Designing a nanobody against a hemerythrin-like protein

The target is the hemerythrin-like domain-containing protein of Texcoconibacillus texcoconensis.

Target sequence: MMQEQPSCFSAFAEPPTTYCTALRQLLDEHPLLREQMEAFQRTSLDVKKDIEEGRDGKTNMVRLHEQLQSFVTDIDPHSEREEGVLFPMMANYIGREGGPIAVMEYEHDQAKRHLALFFEEVEQKSIAELPKEAILKLANYANVVYTTLTDHFAKEEQILFPMAEKMLTDEEKESLQQKIAEIV

Starting nanobody, numbered sequentially like the target: EVQLVESGGGLVQPGGSLRLSCAASGRISDFSQMGWYRQAPGKGRELVAGILVSFDFTGYADSVKGRFTISRDNAKNTLYLQMNSLRPEDTAVYYCAFREQRSVTSSGELKRYWGQGTLVTVSS

In silico complex, binder last:
């Protein structure tokens, strides 16, 4: 018997009380990533405050760089589990263009782009050699990553993961679990 | 607490049009989801059209796609449903419903608010 294909209307149903192992894993990865995001956001604001108060901001920029290096180590496999496995599975039900999956992929791209811009600048030149305007620009890149990903996590937690729990079959949930386990 | 008041229902002939409004006492930009539901006599309440605010995405039930349009006006705190090419089977009490937007740091169940309903009768 073919199952009826669910629609994006599943987002308007009652949220699930339980999640399959794979979605529980993705949800459980968020708290530590959120802690890292709050930390580098505070450091980025400290950089801006340094510049506003006539300091060069370079000590805090070194700290921000270290925080973002650690963050990338944790966010990259999380994002790959979503982009490489979860989002394609969901796109089979609700489409890839013009809807929720397109928004999620755009936000991943925006975060990756701003992280890449940050690292390209600090890896081409020593932070000690950067002018204050470049220091401010780097702090702004980190702020964009923060605002993009905090909004992104909220959409996943409140809408996308509930949709996935309701729309994926048990076989798809098992496949999701196996495939995300291969991404380290 | 947030109150939702629907208006714009009435009696209309098949092929006619109506525009439903849902006025909210709070800011509608504070909600993650908005929708129009309907309940025909003897049937359950069904989702007709919805907005996923964070995705800027609208969705429609197959039975109304192409005929109904959901929209919102944040300045007036109002959700609309434009209903064209109405059919007798569209006869129902129409309700608007809004679901809270969860803050990034909060947990717990998101409240959903319902209006009182507005009757639409499509009859020749």
């Amino acid at each position: 018997m073919m199952q009826e294909q669910p629609s994006c209307f599943s987002a308007f149903a009652e949220p699930p009380t339980t999640y399959c192992t794979a979605l529980r894993q993705l949800l459980d990865e968020h708290p530590l990533l959120r802690e890292q995001m709050e930390a580098f956001q505070r450091t980025s604001l400290d950089v801006k405050k340094d510049i506003e108060e006539g300091r060069d901001g370079k000590t805090n920029m070194v700290r921000l760089h270290e925080q973002l290096q650690s963050f990338v180590t944790d966010i990259d496999p999380h994002s790959e589990r979503e982009e490489g496995v979860l989002f394609p599975m969901m796109a089979n039900y609700i489409g890839r263009e013009g809807g929720p999956i397109a928004v999620m992929e755009y936000e991943h791209d925006q975060a990756k782009r701003h992280l890449a811009l940050f690292f390209e600048e600090v890896e081409q030149k020593s932070i000690a050699e950067l002018p204050k305007e470049a220091i401010l620009k780097l702090a702004n890149y980190a702020n964009v990553v923060y605002t993009t990903l905090t909004d992104h996590f909220a959409k996943e937690e409140q809408i996308l993961f509930p949709m996935a729990e309701k729309m994926l079959t048990d076989e798809e949930k098992e496949s999701l679990q196996q495939k995300i386990a291969e991404i380290v | 607490e947030v109150q939702l008041v629907e208006s714009g229902g009435g009696l209309v002939q098949p092929g006619g049009s109506l525009r439903l409004s849902c006025a909210a006492s709070g800011r509608i930009s504070d909600f993650s989801q908005m929708g129009w539901y309907r309940q025909a006599p003897g049937k359950g309440r069904e989702l007709v059209a919805g907005i996923l605010v964070s995705f800027d995405f609208t969705g429609y039930a197959d039975s109304v796609k192409g005929r109904f349009t959901i929209s919102r006006d944040n300045a007036k705190n109002t959700l609309y449903l434009q209903m064209n090419s109405l059919r007798p089977e569209d006869t129902a009490v129409y309700y608007c419903a809004f679901r809270e937007q969860r803050s990034v740091t909060s947990s717990g169940e998101l409240k959903r608010y319902w209006g009182q309903g507005t009757l639409v009768t499509v009859s020749s």

All structures and effects on binding are computed, and none has been tested by experiment.

1. Benchmarked against the starting nanobody, our first working design, the F55P mutant ranks lower for predicted binding. F55 sits in the binder's CDR2 loop and rests its ring against target P100, V103, M104, K155 and I159, a largely hydrophobic patch. The mutant cannot be placed reliably on the target, so its contacts are unknown. Proline probably covers less of the patch, and it also restricts the loop's backbone.

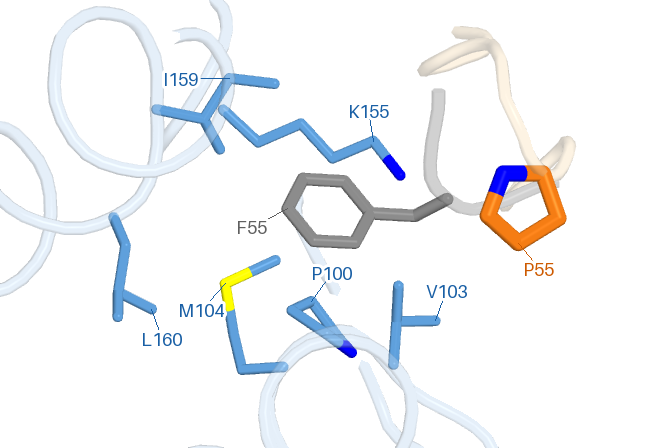
F55P, with the old side chain in gray, the new one in orange, and target residues including P100, M104 and I159 in blue. Dashes in these pictures mark polar contacts in a single prediction; some don't hold up in repeat predictions, and the text doesn't count them.

2. F55R is flagged as probably far looser in predicted binding than the working design. No trustworthy model of the complex emerges. A reasonable inference is that the nonpolar patch beneath F55 cannot repay the cost of stripping water from arginine's charged tip.

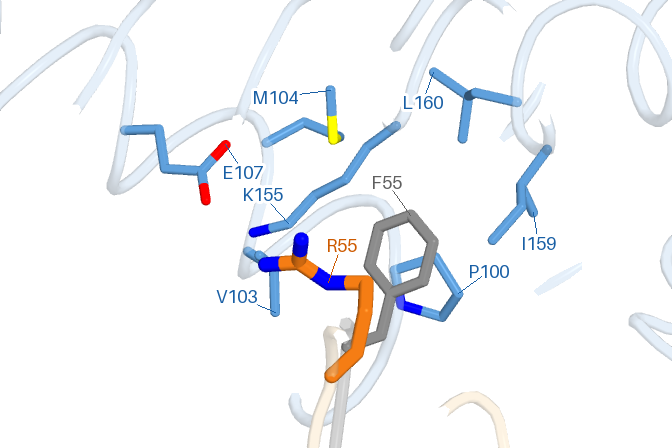
F55R laid onto the earlier design's pose, with target V103, M104, E107 and K155.

3. The F55L mutant is expected to bind more weakly than the working design. Leucine keeps the hydrophobic character of phenylalanine, yet its binding geometry is uncertain too. Being nonpolar seems insufficient here: a short, branched side chain may not span the surface that a flat ring covers.

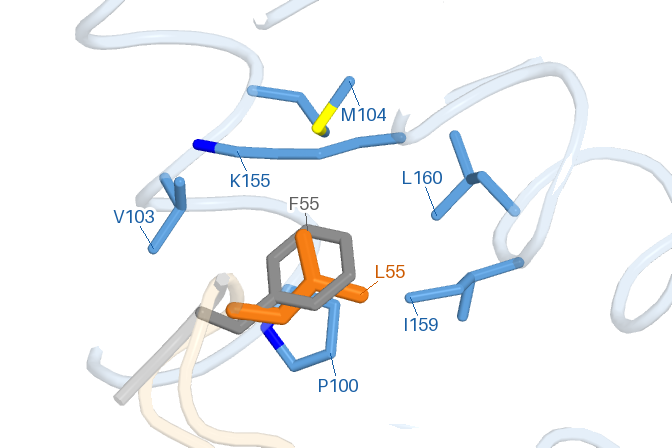
F55L beside target P100, V103, M104 and I159.

4. With L52A, the predicted interaction suffers relative to the working design. Binder L52, also in CDR2, lies against target A11 and F12. Cutting it back to a methyl group plausibly leaves a gap, although the mutant's placement is too doubtful to confirm this. Leucine stays.

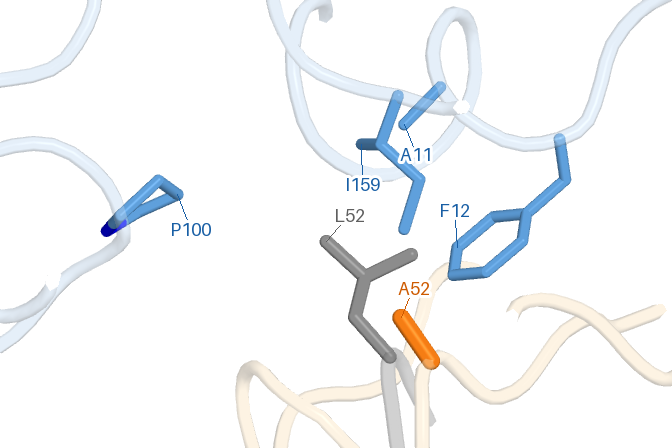
L52A with target A11, F12, P100 and I159.

5. Set against the working design, the L110E mutant ranks about equally for predicted binding. L110, in the binder's CDR3, has no persistent contact with the target at this stage, and glutamate only grazes target Q158. The charge is probably tolerated because it can remain in water at the rim of the interface. The substitution is not kept.

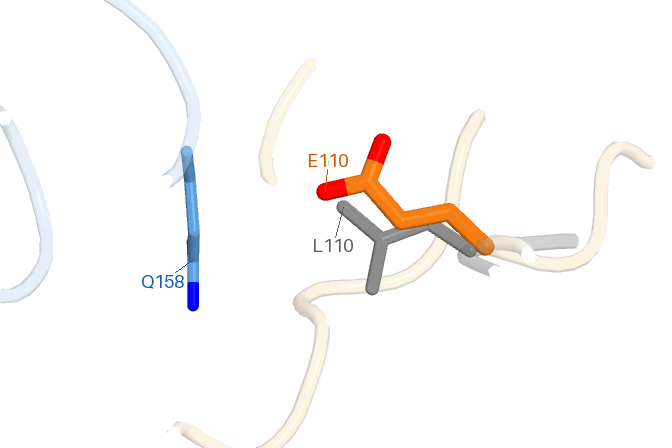
L110E with target Q158.

6. The prediction for F55T is looser binding than the working design. Threonine is small, polar and branched close to the backbone, so it likely cannot reproduce the ring's reach from target P100 to I159. With no dependable structure for the mutant, this remains chemical reasoning.

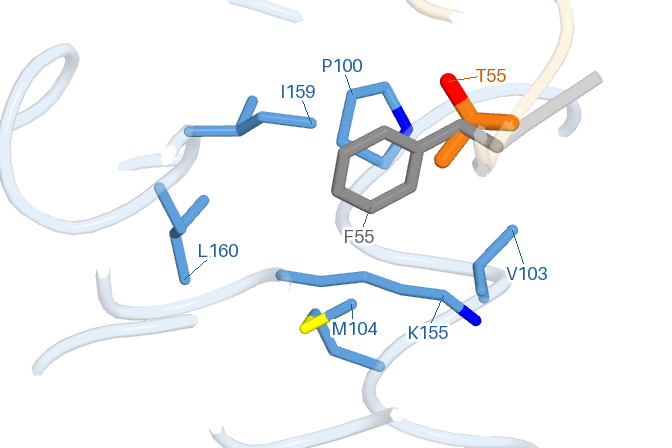
F55T near target P100, M104, K155 and I159.

7. We expect the F55Y mutant to show weaker binding than the working design. Tyrosine adds only a hydroxyl to the ring, yet the modeled complex becomes unreliable. The hydroxyl may crowd the target's hydrophobic patch or be buried without a hydrogen-bond partner. Even a conservative substitution can be costly at a closely fitted position.

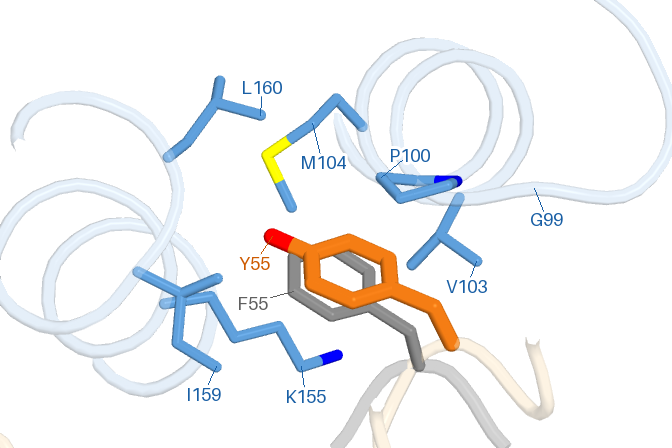
F55Y among target G99, P100, V103, M104 and L160.

8. With L52Q, the modeled interaction is about as favorable as in the working design. The binder shifts, and residue 52 trades target A11 and F12 for I159. Binder F31 gains contact with target A154, K155 and Q158, while binder S54 leaves target K155 and the backbone of binder R102 loses its hydrogen bond to target Q158. Gains and losses apparently cancel, and leucine is retained. Since glutamine is tolerated and alanine is not, size may matter more than strict hydrophobicity here.

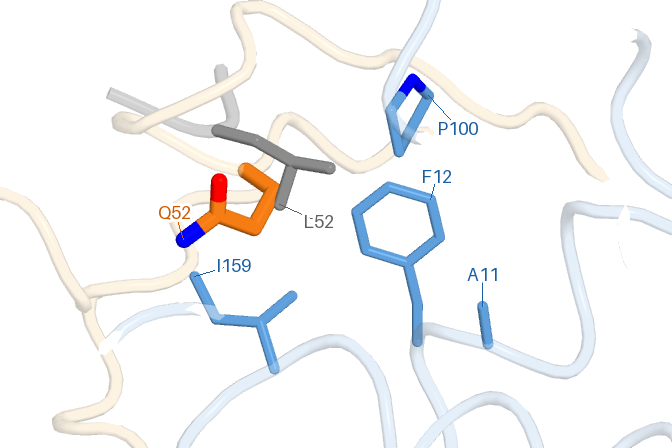
L52Q with target A11, F12, P100 and I159.

9. Compared with the working design, the F55W mutant ranks lower for computed binding. Where this mutant would sit is unresolved. Tryptophan is aromatic, but its double ring may be too bulky for the space between target P100, M104 and I159. Smaller and larger replacements both fall short, which suggests a requirement for shape.

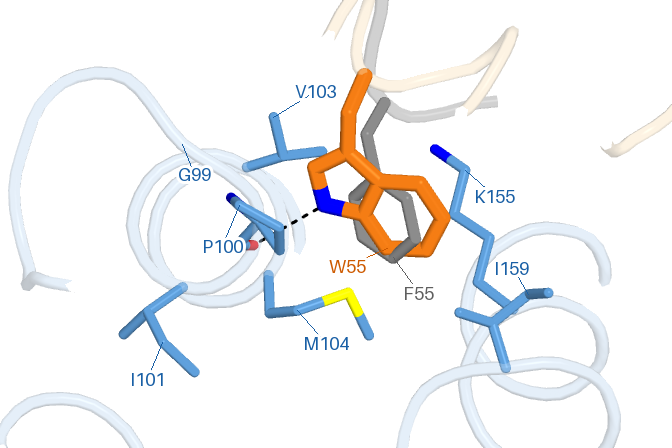
F55W near target P100, I101, V103, M104 and I159.

10. Q33V is flagged as probably tighter in predicted binding, and this mutant becomes the working design. Binder Q33, in CDR1, hydrogen-bonds to the backbone of target A11 and leans on target F12, whereas valine keeps only the F12 contact. The binder repositions, bringing its F31 onto target A154, K155 and Q158. It gives up the contacts of its L52 with target A11 and its S54 with target K155, along with the hydrogen bond from its R102 to target Q158. A compact nonpolar neighbor for F12 and the newly engaged ring seem to outweigh the lost hydrogen bonds.

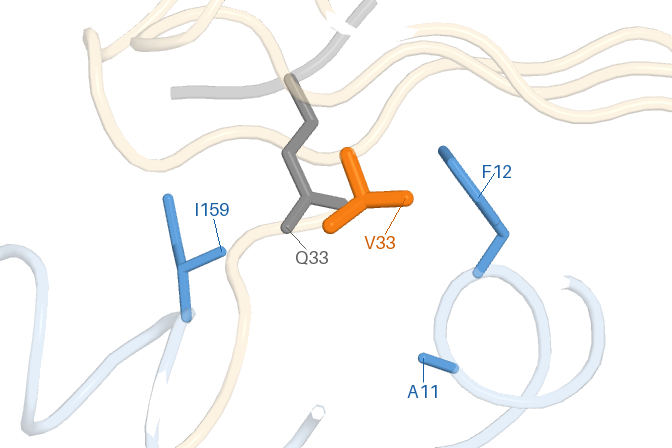
Q33V with target A11, F12 and I159.

11. The S54N mutant is expected to bind on par with the working design, which now carries V33. Serine at this CDR2 position merely brushes target I159, while asparagine settles against target K155. Hydrogen bonds form from the backbone of binder R102 to target Q158 and from binder R112 to the backbone of target F12, but binder F31 loses target A154, K155 and Q158. This looks like an even exchange, and serine stays.

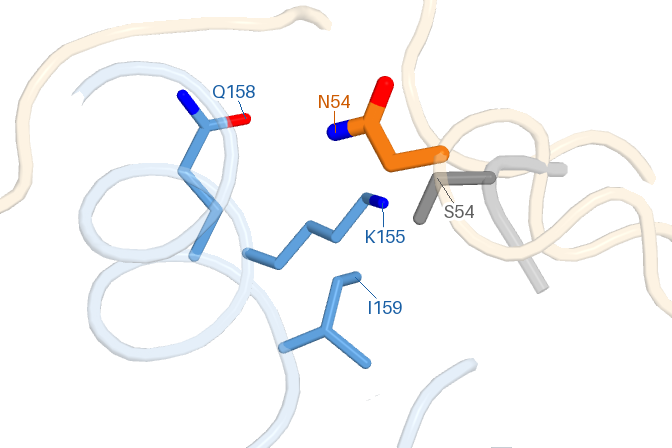
S54N beside target K155, Q158 and I159.

12. The predicted interaction is essentially unaffected when S103T is made in the working design. In CDR3, serine's faint contact with target E157 gives way to threonine resting on target Q158, while binder F57 loses touch with target F12. The added methyl group may earn about as much as is lost elsewhere. The substitution is not carried forward.

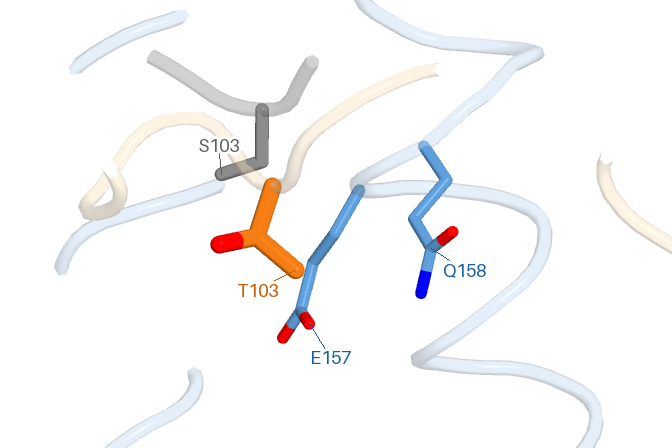
S103T with target E157 and Q158.

13. Benchmarked against the working design, the F31Y mutant ranks far higher for predicted binding. This CDR1 ring keeps its contacts with target A154, K155 and Q158, loses target I159, and gains a hydrogen bond to target D151. Binder S54 and R99 also pick up target K155 and P15, respectively. The likely lesson is that a hydroxyl pays when a polar partner is within reach, which would explain why the same substitution fares differently at position 55. Q33V+F31Y is now the working design.

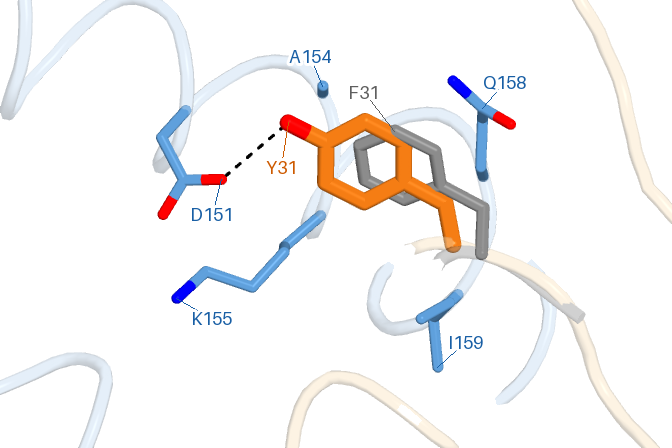
F31Y with target D151, A154, K155, Q158 and I159.

14. For G50V, the prediction is much looser binding than the working design. Glycine in CDR2 only skims target F9 and F12, and valine presses against both. The binder shifts, with its V33, L47 and F57 reaching target I159, A13 and Q5, respectively. However, binder Y31 loses its hydrogen bond to target D151, and binder R99 loses both its hydrogen bond to the target A13 backbone and its contact with target P15. Valine probably acts as a wedge, making local contacts at the expense of more valuable ones. Glycine stays.

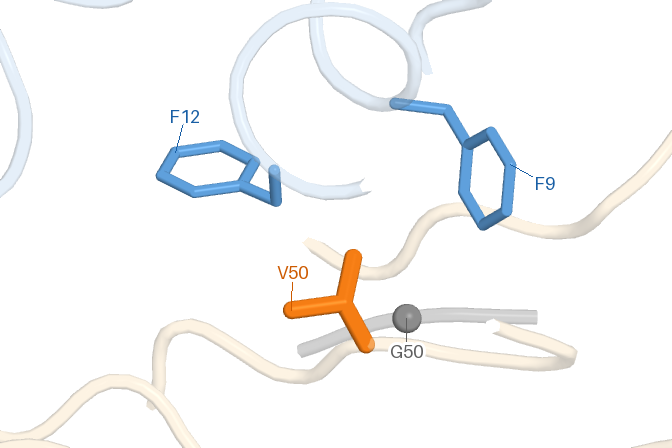
G50V next to target F9 and F12.

15. The F55M mutant is expected to show far weaker binding than the working design. Methionine still meets target P100, M104, K155 and I159 but misses V103, and binder S54 loses target K155. These modest changes do not fully explain so large a drop. A flexible chain may fill the patch less snugly than a rigid ring and cost more to hold still. Phenylalanine is retained.

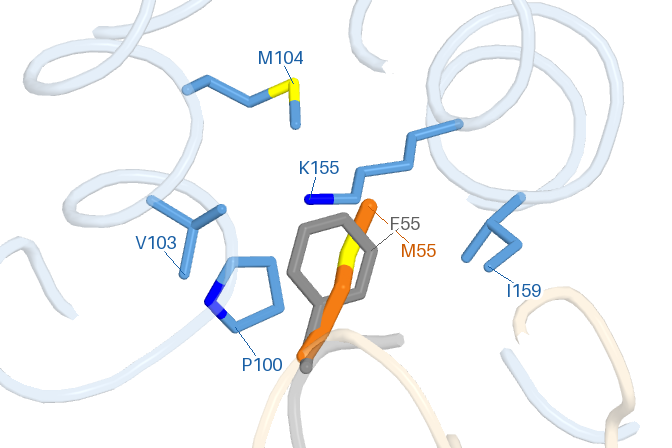
F55M among target P100, V103, M104, K155 and I159.

16. With Y31S, the computed interaction suffers greatly relative to the working design. Serine makes no lasting contact, so the hydrogen bond to target D151 and the ring's contacts with target A154, K155 and Q158 all disappear. Binder R99 also leaves target P15. A hydroxyl alone appears insufficient: the ring probably both covers the helix surface and carries the hydroxyl to its partner. Tyrosine stays.

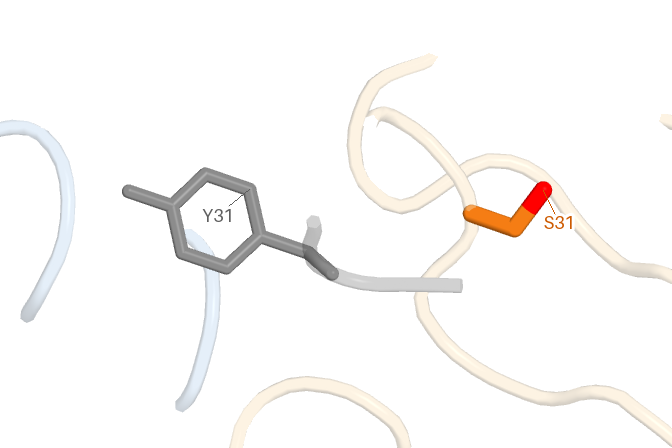
Y31S, with the old binder laid onto the new pose and no target residue near enough to draw.

17. Set against the working design, the L110F mutant ranks higher for predicted binding and is adopted. By now binder L110 touches target P15, and phenylalanine keeps that contact while extending to target Q158 and P162. Aromatic rings often stack well against prolines, and this one seems to bridge a target loop and helix. The earlier neutral result with glutamate fits a rim position that tolerates change but rewards extra coverage.

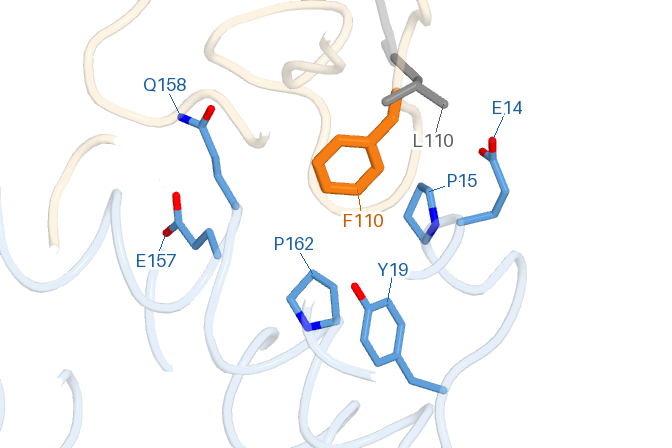
L110F with target P15, Y19, Q158 and P162.

18. M34K is flagged as probably far looser in predicted binding than the working design, and it is not kept. Binder M34, in CDR1, has no regular target contact, and lysine scarcely reaches target F12. Binder F55 loses target L160, but the contacts hardly account for the size of the effect. This methionine usually points into a nanobody's core, so a charge here may disturb the support beneath the binding loops.

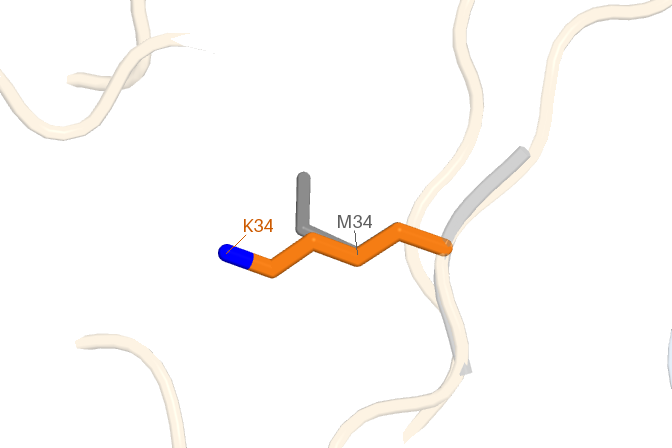
M34K, with no target residue close enough to be drawn.

The best design overall is Q33V+F31Y+L110F. It is predicted to bind far better than the starting nanobody, and its interface is modeled with confidence.

Final sequence: EVQLVESGGGLVQPGGSLRLSCAASGRISDYSVMGWYRQAPGKGRELVAGILVSFDFTGYADSVKGRFTISRDNAKNTLYLQMNSLRPEDTAVYYCAFREQRSVTSSGEFKRYWGQGTLVTVSS

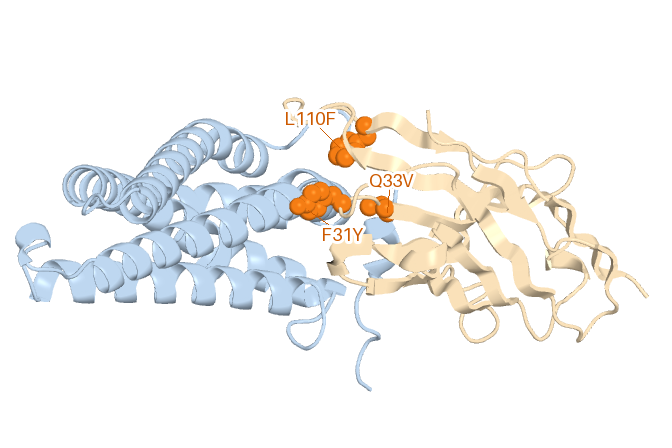
The whole final complex, with the target in pale blue, the binder in pale orange and the side chains of Q33V+F31Y+L110F as orange spheres.

The predictions favor a closely fitted hydrophobic center with polar contacts around it. At binder position 55 they favor phenylalanine, seated on target P100, V103, M104, K155, I159 and L160. Position 31 does best with tyrosine, whose ring lies along target A154, K155 and Q158 while it hydrogen-bonds to target D151. Position 33 prefers compact, nonpolar valine to glutamine beside target F12, and position 110 benefits from an aromatic ring between target P15 and P162. Position 52 appears to need a side chain of roughly leucine's size.

Other binder residues complete the modeled interface, although no mutant tests them directly. Framework L47 and A61 cover target F9, and binder F57 meets target F12, I94 and P100. In CDR3, R99 hydrogen-bonds to the backbone of target A13, Q101 hydrogen-bonds to target Q158, and R112 forms a salt bridge with target E14.

On the binder, the predictions argue against replacing F55, trimming residue 31 or 52 to a small side chain, adding valine's bulk at G50, or putting lysine's charge at the probably buried M34. They favor a new contact only when it does not cost the interface an equally useful one elsewhere.